Biochemist: The target is an HTH cro/C1-type domain-containing protein: MMKSHPHPGELLREDVLLPLGIEVTDAAQRLGMSRTALSRVINGHAGISPDLAIRLERAGVSTARFWMALQTNYELSRAEQRGQPAVQRLQAA

The starting antibody Fv is: VH: QVQLVQSGAEVKKPGSSVKVSCKASGGSIVFMAISWVRQAPGQGLEYLGWIALDDGETKYNEKFKGRVTITADKSTSTAYMELSSLRSEDTAVYYCARDIVIGGEIVSAFDYWGQGTMVTVSS VL: DVVMTQSPLSLPVTLGQPASISCRSSQSLLDSDGSTDLYWFQQRPGQSPRRLIYKVSKRDSGVPDRFSGSGSGTDFTLKISRVEAEDVGVYYCMQYRGNPLTFGQGTKLEIK

Co-folded model of the target and the binder:
Amino acid sequence: MMKSHPHPGELLREDVLLPLGIEVTDAAQRLGMSRTALSRVINGHAGISPDLAIRLERAGVSTARFWMALQTNYELSRAEQRGQPAVQRLQAA
Amino acid sequence: QVQLVQSGAEVKKPGSSVKVSCKASGGSIVFMAISWVRQAPGQGLEYLGWIALDDGETKYNEKFKGRVTITADKSTSTAYMELSSLRSEDTAVYYCARDIVIGGEIVSAFDYWGQGTMVTVSS
Amino acid sequence: DVVMTQSPLSLPVTLGQPASISCRSSQSLLDSDGSTDLYWFQQRPGQSPRRLIYKVSKRDSGVPDRFSGSGSGTDFTLKISRVEAEDVGVYYCMQYRGNPLTFGQGTKLEIK
């Protein structure tokens, strides 16, 4: 199955931490979080929180808005996959 | 994971221009930059410049300033390299390669390469 | 420009034996953050280059562990612990600490 919006932690792992050669323990320390918390994010078991997004921006890795947009797109994609009930317009056509 | 596919071989006359394309697939465009490198027959590798695909920021080897133009189409994840005022010395295989760029700085260079595009300049 | 000088330029090696390639830069490649922007590439006959080693000593995914990189400052080495037939090709070092990015001349590895 092809994902239209991959988990943002995958981008952080693959396009930031790995290329910089930074170990998870060191990255977690620099970002002010536990190794376990960061590991959950980069393995797709936790989302990128607003706090983490701000810290990534302050650490020089894109903007907080970018990371929050990735997280939002991922969550919307997942919600669409689950399906929605019939929804009536709140506004006349 | 990332693949780079380049346009086909070109035969050009001296004084003309050539434009080579490099389409990226896989990976995220956000930190992606495309570098251009050439290799004359039997020779080593020579860097031309790079472009960040997200915002279009470029950097050039000063040796080629005025003759090389690197552009990108973000919607197709494609970079272009145009070399003008061609001479026989420009005969080479032209490669694109992927970089990771964060904050305007390369943090990882040339981790994926295109297949190369032969450009032959002859009268 | 930062000049990258490789030696030897031609390296005939017996299968199964070690090989060592030297690369020297005209300026230190140590960045202010302690990182060193030195890379090694392999180009097999008729193929595009392939990155082997990034940041002096880090192997890319899929690169056999018989390849190792070392060095600091201006003096760097790529080692192959046991040369195999598939290792034939030209090896380049590269720096991106200075602008423009520059490559060594290449070292042609051959099986004798």
């Amino acid at each position: 199955m092809m994902k239209s919006h991959p988990h943002p932690g995958e981008l952080l792992r693959e396009d930031v931490l790995l290329p910089l050669g930074i170990e998870v323990t060191d990255a977690a320390q620099r970002l002010g979080m536990s190794r376990t918390a960061l590991s959950r994010v980069i393995n797709g078991h936790a989302g990128i929180s607003p706090d983490l997004a701000i810290r990534l921006e302050r650490a020089g890795v894109s903007t907080a808005r970018f990371w929050m947009a990735l997280q939002t797109n991922y969550e919307l994609s997942r919600a669409e996959q689950r399906g929605q009930p019939a929804v009536q317009r709140l506004q006349a056509a | 994971q990332v693949q780079l596919v380049q346009s086909g071989a070109e035969v050009k006359k001296p004084g003309s221009s050539v434009k080579v394309s490099c389409k990226a697939s896989g990976g995220s465009i956000v930190f992606m930059a495309i570098s251009w490198v050439r290799q004359a027959p039997g020779q080593g590798l020579e860097y031309l410049g790079w472009i960040a695909l997200d915002d279009g920021e470029t950097k050039y080897n000063e040796k080629f300033k005025g003759r090389v133009t690197i552009t990108a189409d973000k919607s197709t994840s494609t970079a272009y390299m145009e070399l003008s005022s061609l001479r026989s010395e420009d005969t080479a295989v032209y490669y694109c390669a992927r970089d990771i760029v964060i904050g305007g700085e390369i943090v990882s260079a040339f981790d994926y390469w295109g297949q190369g595009t032969m450009v032959t300049v002859s009268s | 420009d930062v000049v990258m000088t490789q030696s030897p330029l031609s390296l005939p090696v017996t299968l199964g034996q070690p090989a060592s390639i030297s690369c020297r830069s005209s300026q230190s490649l140590l960045d202010s953050d302690g990182s060193t922007d030195l890379y090694w590439f392999q180009q097999r006959p008729g193929q595009s280059p392939r990155r082997l080693i990034y940041k002096v000593s880090k192997r890319d995914s899929g690169v056999p562990d018989r390849f190792s990189g070392s060095g600091s400052g201006t003096d760097f080495t790529l080692k192959i612990s046991r040369v195999e037939a598939e290792d034939v090709g030209v090896y380049y070092c590269m720096q991106y600490r200075g602008n423009p990015l520059t490559f060594g001349q290449g070292t042609k590895l051959e099986i004798k």

Structural biologist: Every structure and binding effect here is computed, not measured.

Biochemist: Numbering each chain sequentially, do heavy-chain S to G at position 28 and light-chain Y to V at 54 improve predicted binding?

Structural biologist: No, predicted binding is worse. Heavy-chain S28 grazes target L11 and D15, and light-chain Y54 hydrogen-bonds to target L18's backbone. Valine cannot make that bond, a possible cause, though this design has no reliable pose.

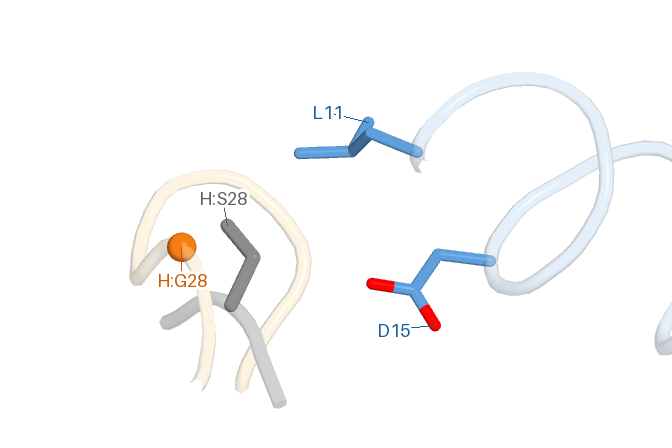
Heavy-chain S to G at 28 near target L11 and D15, with old side chains gray, new orange and target residues blue. The close-ups each come from a single predicted structure, whose polar contacts are dashed; only those that persist from model to model count as bonds in the text.

Biochemist: What do heavy-chain S to K at 28, I to N at 102 and V to F at 107 do?

Structural biologist: They loosen the predicted interaction. Heavy-chain I102 and V107 originally meet target V16 and L20, respectively. Polar asparagine may suit that greasy patch poorly, but the new contacts are uncertain.

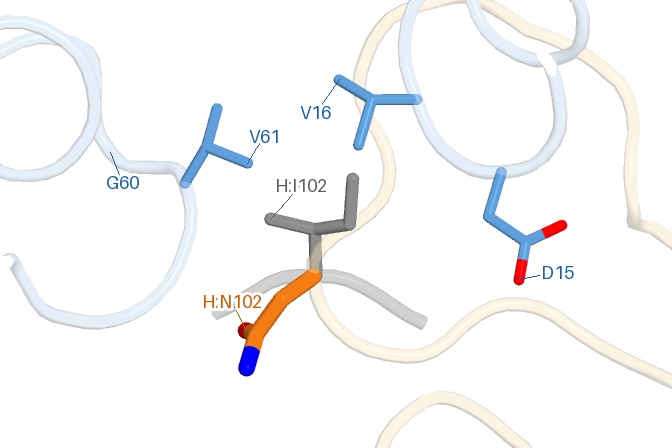
Heavy-chain I to N at 102, overlaid on the earlier pose near target V16 and V61.

Biochemist: With heavy-chain F to T at 31 and I to A at 102, is predicted binding weaker?

Structural biologist: Yes, it is predicted weaker. Heavy-chain F31 nestles among target L11, V16, V61, S62, F66 and W67. Both replacements probably underfill this largely hydrophobic surface, though their placement is unresolved.

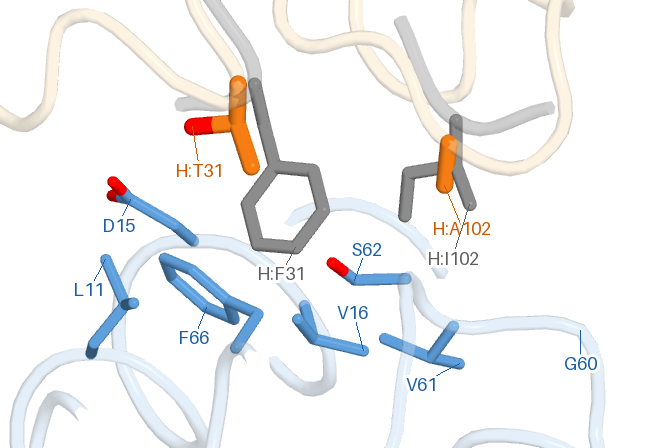
Heavy-chain F to T at 31 and I to A at 102, overlaid on the earlier pose near target V16 and F66.

Biochemist: Do heavy-chain V to W at 30 and F to V at 31, with light-chain K to L at 55, help?

Structural biologist: No, modelled binding falls, with no dependable pose. Heavy-chain V30 and F31 share target F66, while light-chain K55 touches target L20. Redistributing bulk may spoil that fit.

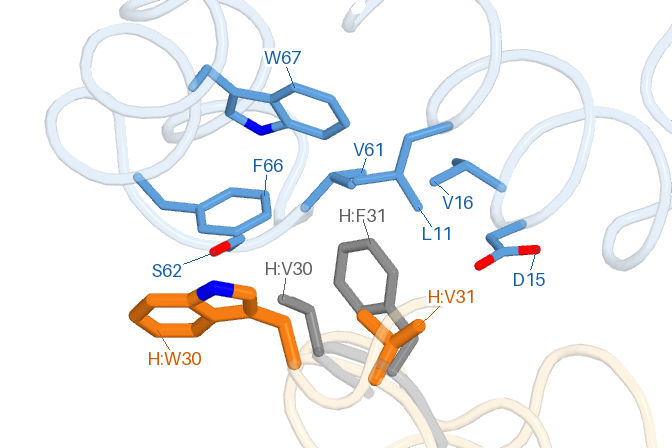
Heavy-chain V to W at 30 and F to V at 31, overlaid on the earlier pose near target F66 and W67.

Biochemist: Say what heavy-chain S to Y at 28 and R to Y at 98 do.

Structural biologist: They loosen the computed interaction. Both original residues skim target D15. Losing arginine's positive charge near that acid could matter, but no clear pose supports the idea.

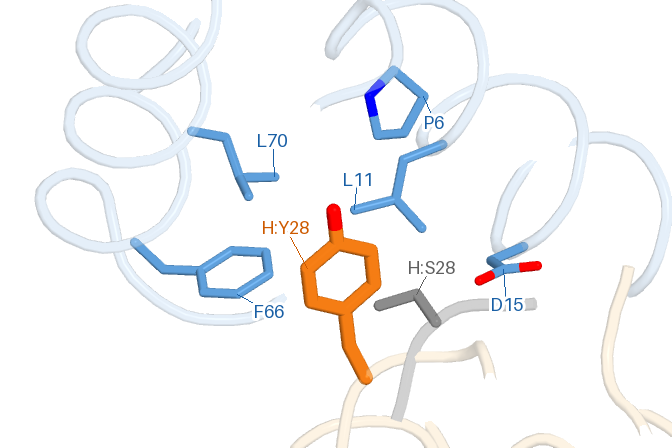
Heavy-chain S to Y at 28 near target P6, L11 and D15.

Biochemist: Do heavy-chain V to L at 30 and S to G at 108 weaken predicted binding?

Structural biologist: Yes, predicted binding drops. The valine contacts target F66 and the serine target P19. The new arrangement is uncertain, but leucine might crowd its site, and glycine might make CDR-H3 floppier.

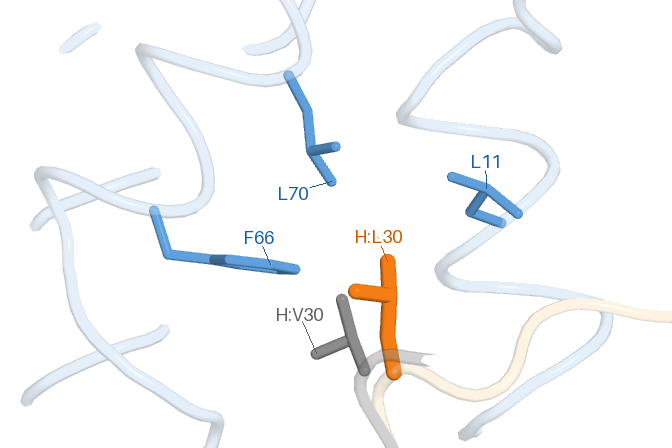
Heavy-chain V to L at 30 near target L11, F66 and L70.

Biochemist: Do heavy-chain F to W at 31 and light-chain Y to P at 54 improve things?

Structural biologist: No, expected binding is worse, and the pose unsettled. Tryptophan may be oversized beside target F66 and W67, while proline lacks the hydroxyl that bonds to target L18.

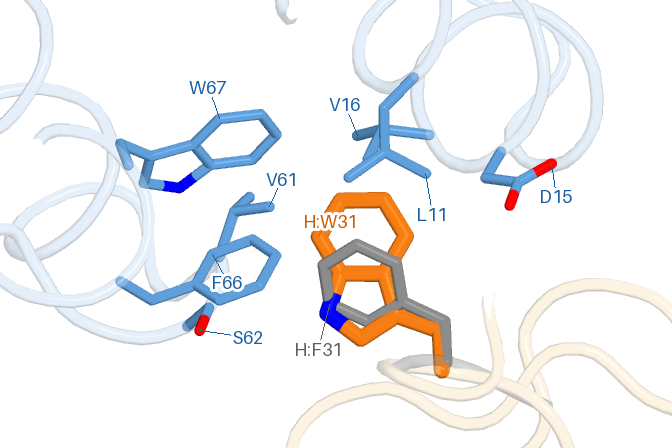
Heavy-chain F to W at 31, overlaid on the earlier pose near target F66 and W67.

Biochemist: What follows from heavy-chain V to I at 107 and light-chain Y to F at 54?

Structural biologist: The predicted interaction tightens greatly, making this the current lead. Heavy-chain I107 keeps target L20 with a larger hydrophobic side chain. Light-chain F54, in the framework, trades the hydrogen bond for contact with target G21. Heavy-chain I29, V30 and I102 gain target M2, L11 and S62, respectively, suggesting better overall seating, though neither mutation can be credited alone.

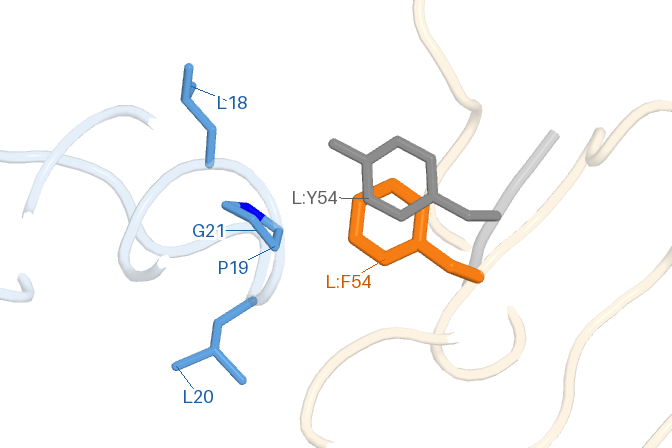
Light-chain Y to F at 54 near target L18 and G21.

Biochemist: With heavy-chain D to N at 54 and I to H at 100, plus light-chain D to N at 37, is predicted binding weaker?

Structural biologist: No, it is predicted stronger, and this becomes the current lead. Heavy-chain H100, in CDR-H3, keeps target D15 and P19 and adds a hydrogen bond to D15. Neither asparagine makes steady target contact, although removing negative charges might contribute.

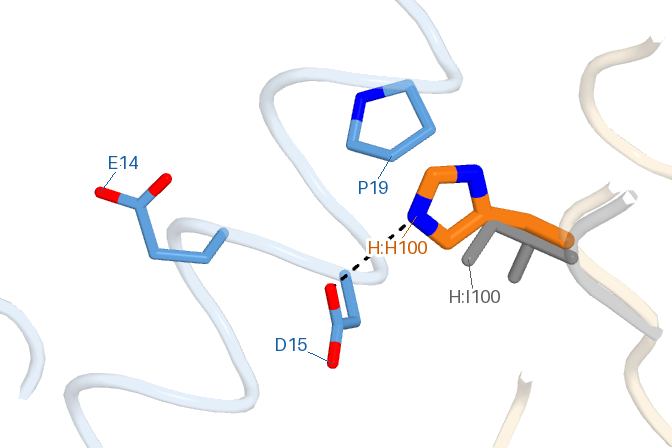
Heavy-chain I to H at 100 near target D15 and P19.

Biochemist: Do heavy-chain F to R at 31 and I to V at 102 help?

Structural biologist: No, predicted binding is far worse, without a trustworthy pose. Arginine would put charge where phenylalanine meets target L11, F66 and W67, probably a costly burial. Valine offers less reach toward target V16 and V61.

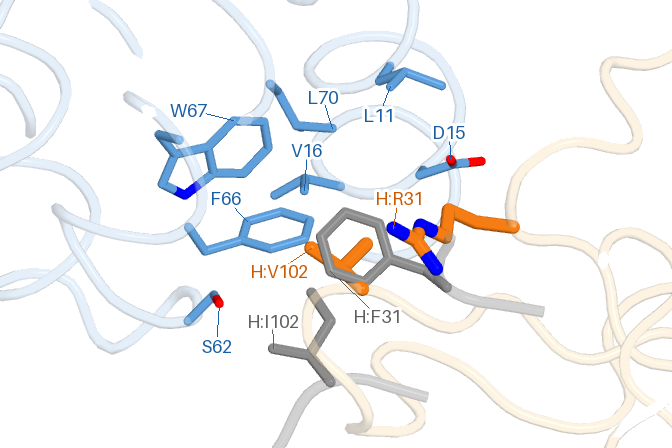
Heavy-chain F to R at 31 and I to V at 102 near target V16, F66 and W67.

Biochemist: Say what heavy-chain G to V at 26, H to F at 100 and I to Y at 102 do.

Structural biologist: They greatly loosen the modelled interaction. The glycine shares a backbone hydrogen bond with target M1, which valine might disturb. Phenylalanine cannot replace histidine's bond to target D15, and tyrosine may crowd target V61. The resulting geometry is unclear.

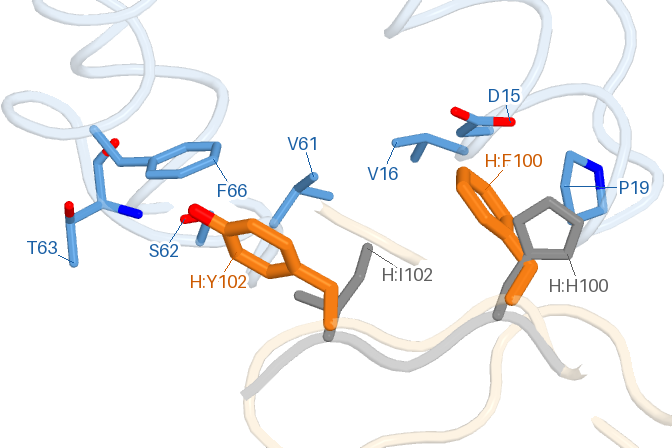
Heavy-chain H to F at 100 and I to Y at 102, overlaid on the earlier pose near target D15 and V61.

Biochemist: Do heavy-chain G to Y at 27 and light-chain K to W at 55 reduce expected binding?

Structural biologist: Yes, expected binding falls sharply. The glycine's backbone hydrogen-bonds to that of target K3, and the lysine lies against target L20. Large rings may not fit, though no convincing pose emerges.

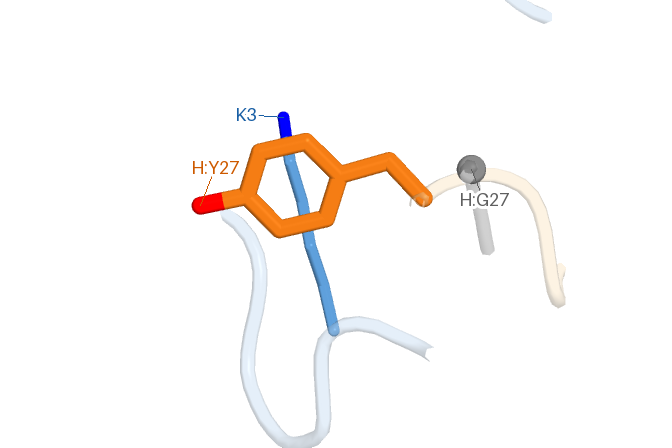
Heavy-chain G to Y at 27, overlaid on the earlier pose near target K3.

Biochemist: Do heavy-chain S to Y at 28 and I to F at 107 improve on the current lead?

Structural biologist: No, predicted binding stays about the same, so neither is kept. Tyrosine replaces serine's glancing contacts with packing against target K3, P6 and L11 and a hydrogen bond to E10. Phenylalanine keeps target L20 and adds V16 and P19. However, heavy-chain I102 loses target V16 and S62, perhaps cancelling the gains.

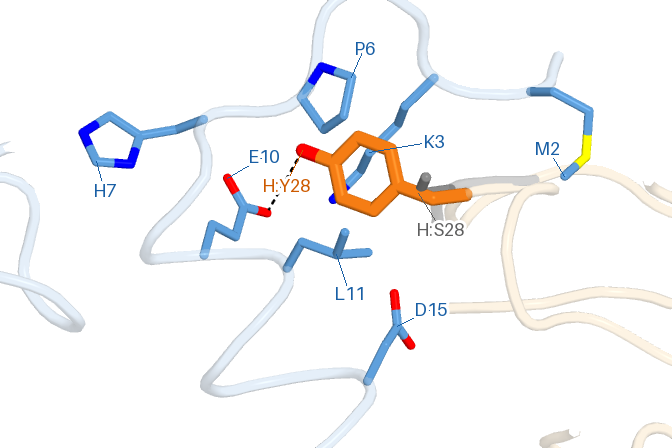
Heavy-chain S to Y at 28 near target K3, P6 and E10.

Biochemist: What do heavy-chain H to N at 100 and S to A at 108 do?

Structural biologist: They loosen the computed interaction greatly. Asparagine hydrogen-bonds to target D15's backbone but loses P19, which alanine still touches. Light-chain K55 also loses target L20. Thinner packing along this helix may explain the drop.

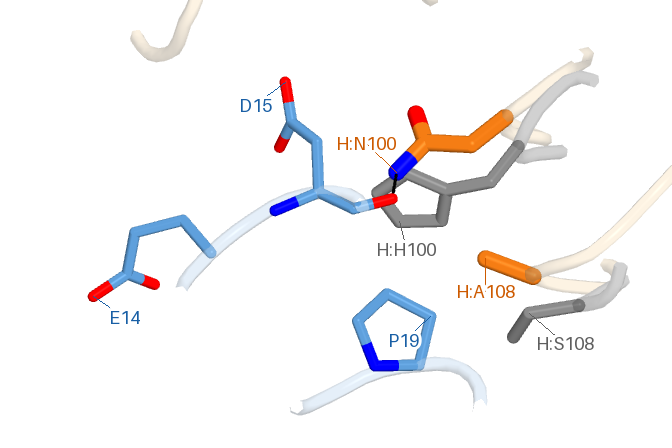
Heavy-chain H to N at 100 and S to A at 108 near target D15 and P19.

Biochemist: With heavy-chain I to L at 29, plus light-chain N to D at 37 and F to Y at 54, is predicted binding weaker?

Structural biologist: Yes, it is predicted weaker. Leucine preserves contact with target M2, and light-chain 37 still has no steady partner. Tyrosine only brushes target L18, P19 and G21, so its hydroxyl may hinder the ring's fit against G21.

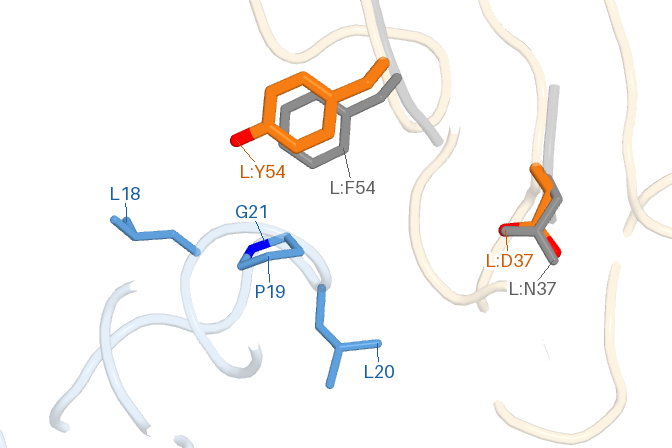
Light-chain F to Y at 54 and N to D at 37, shown with target L18 and G21.

Biochemist: Do heavy-chain M to F at 32 and H to I at 100 help?

Structural biologist: Yes, predicted binding rises, making this the current lead. Phenylalanine keeps target M2; isoleucine keeps target D15 and P19 without the hydrogen bond. Heavy-chain S28 and I29 gain hydrogen bonds to target K3's backbone, while heavy-chain F31 and I102 lose target V16. Closer pairing of CDR-H1 with the target's N-terminus may outweigh those losses.

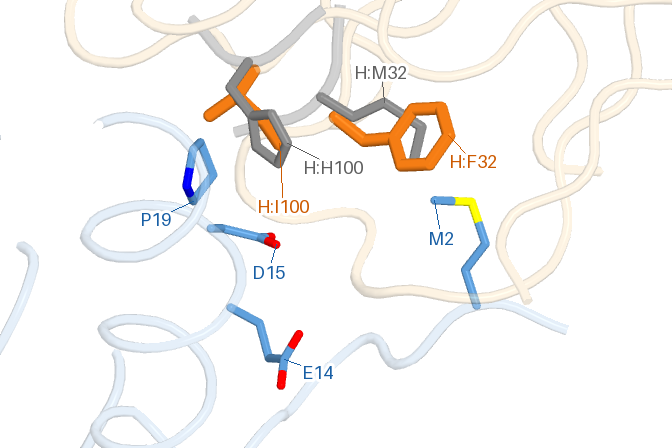
Heavy-chain M to F at 32 and H to I at 100 near target M2, D15 and P19.

Biochemist: Say what heavy-chain S to N at 28, R to L at 98 and I to P at 100 do.

Structural biologist: The predicted interaction loosens severely, leaving the pose in doubt. Serine's bond to target K3 is at risk, arginine's charge near target D15 disappears, and proline may distort the loop facing target P19.

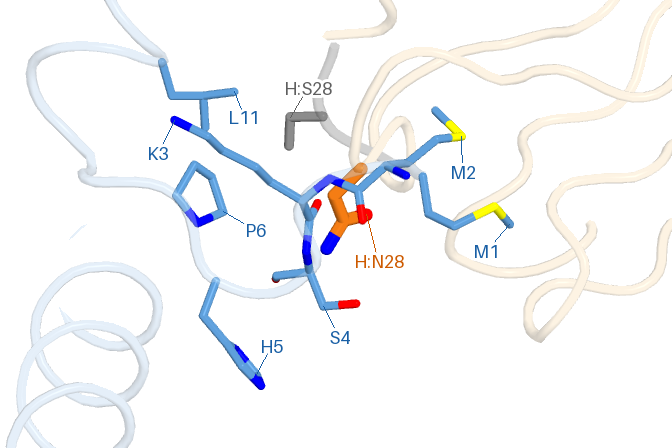
Heavy-chain S to N at 28, overlaid on the earlier pose near target K3 and P6.

Biochemist: Do heavy-chain G to M at 26 and I to S at 107 weaken modelled binding?

Structural biologist: Yes, modelled binding declines. Methionine, like glycine, only skims target M1 and M2. Small, polar serine scarcely reaches target L20, a plausible cost. The bond from heavy-chain S28 to target K3 also disappears.

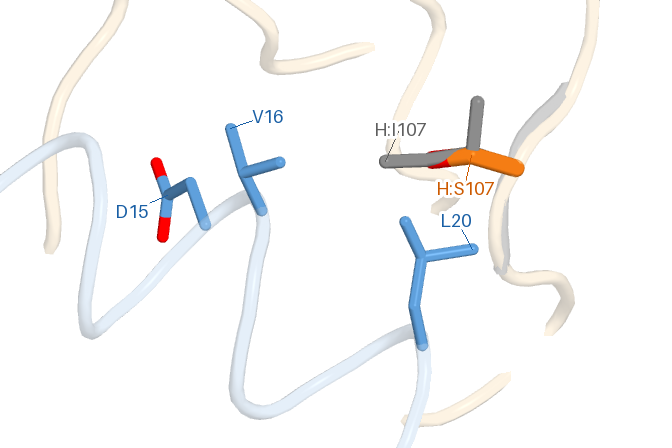
Heavy-chain I to S at 107 near target V16 and L20.

Biochemist: Which design ranks highest?

Structural biologist: The one carrying heavy-chain F32, N54 and I107 with light-chain N37 and F54, predicted to bind far better than the start: VH: QVQLVQSGAEVKKPGSSVKVSCKASGGSIVFFAISWVRQAPGQGLEYLGWIALNDGETKYNEKFKGRVTITADKSTSTAYMELSSLRSEDTAVYYCARDIVIGGEIISAFDYWGQGTMVTVSS VL: DVVMTQSPLSLPVTLGQPASISCRSSQSLLDSDGSTNLYWFQQRPGQSPRRLIFKVSKRDSGVPDRFSGSGSGTDFTLKISRVEAEDVGVYYCMQYRGNPLTFGQGTKLEIK

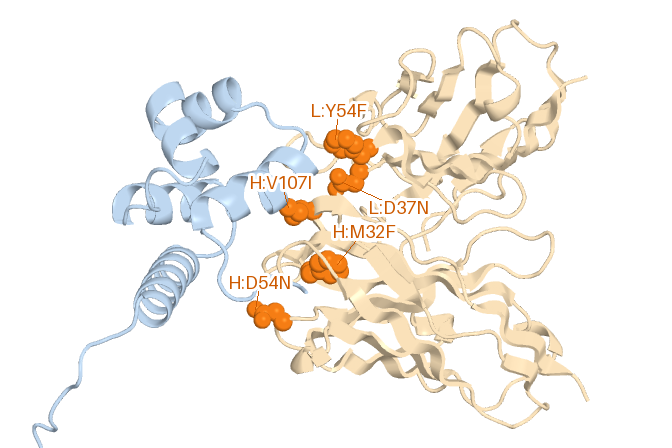
The final complex, with target pale blue, binder pale orange and side chains differing from the start as orange spheres.

Biochemist: What does this target want from a binder?

Structural biologist: The predictions favor closely fitted hydrophobic side chains, supported by backbone pairing. Heavy-chain V30 and aromatic F31 cover the patch around target L11 and F66. Heavy-chain G27, S28 and I29 hydrogen-bond to target K3's backbone, while nonpolar heavy-chain I29, F32 and L53 gather around target M2.

In CDR-H3, they favor isoleucine at 100 against target D15 and P19, at 102 against target V61 and S62, and at 107 against target L20, with small S108 beside target P19. Light-chain F54, K55 and K58 supply a ring and long side chains around target L20 and G21.

Because mutations come in groups, individual preferences remain inferences. Still, the predictions disfavor designs that replace heavy-chain F31 or I102, enlarge heavy-chain G26 or G27, put small polar residues at heavy-chain 100 or 107, or introduce proline at the interface.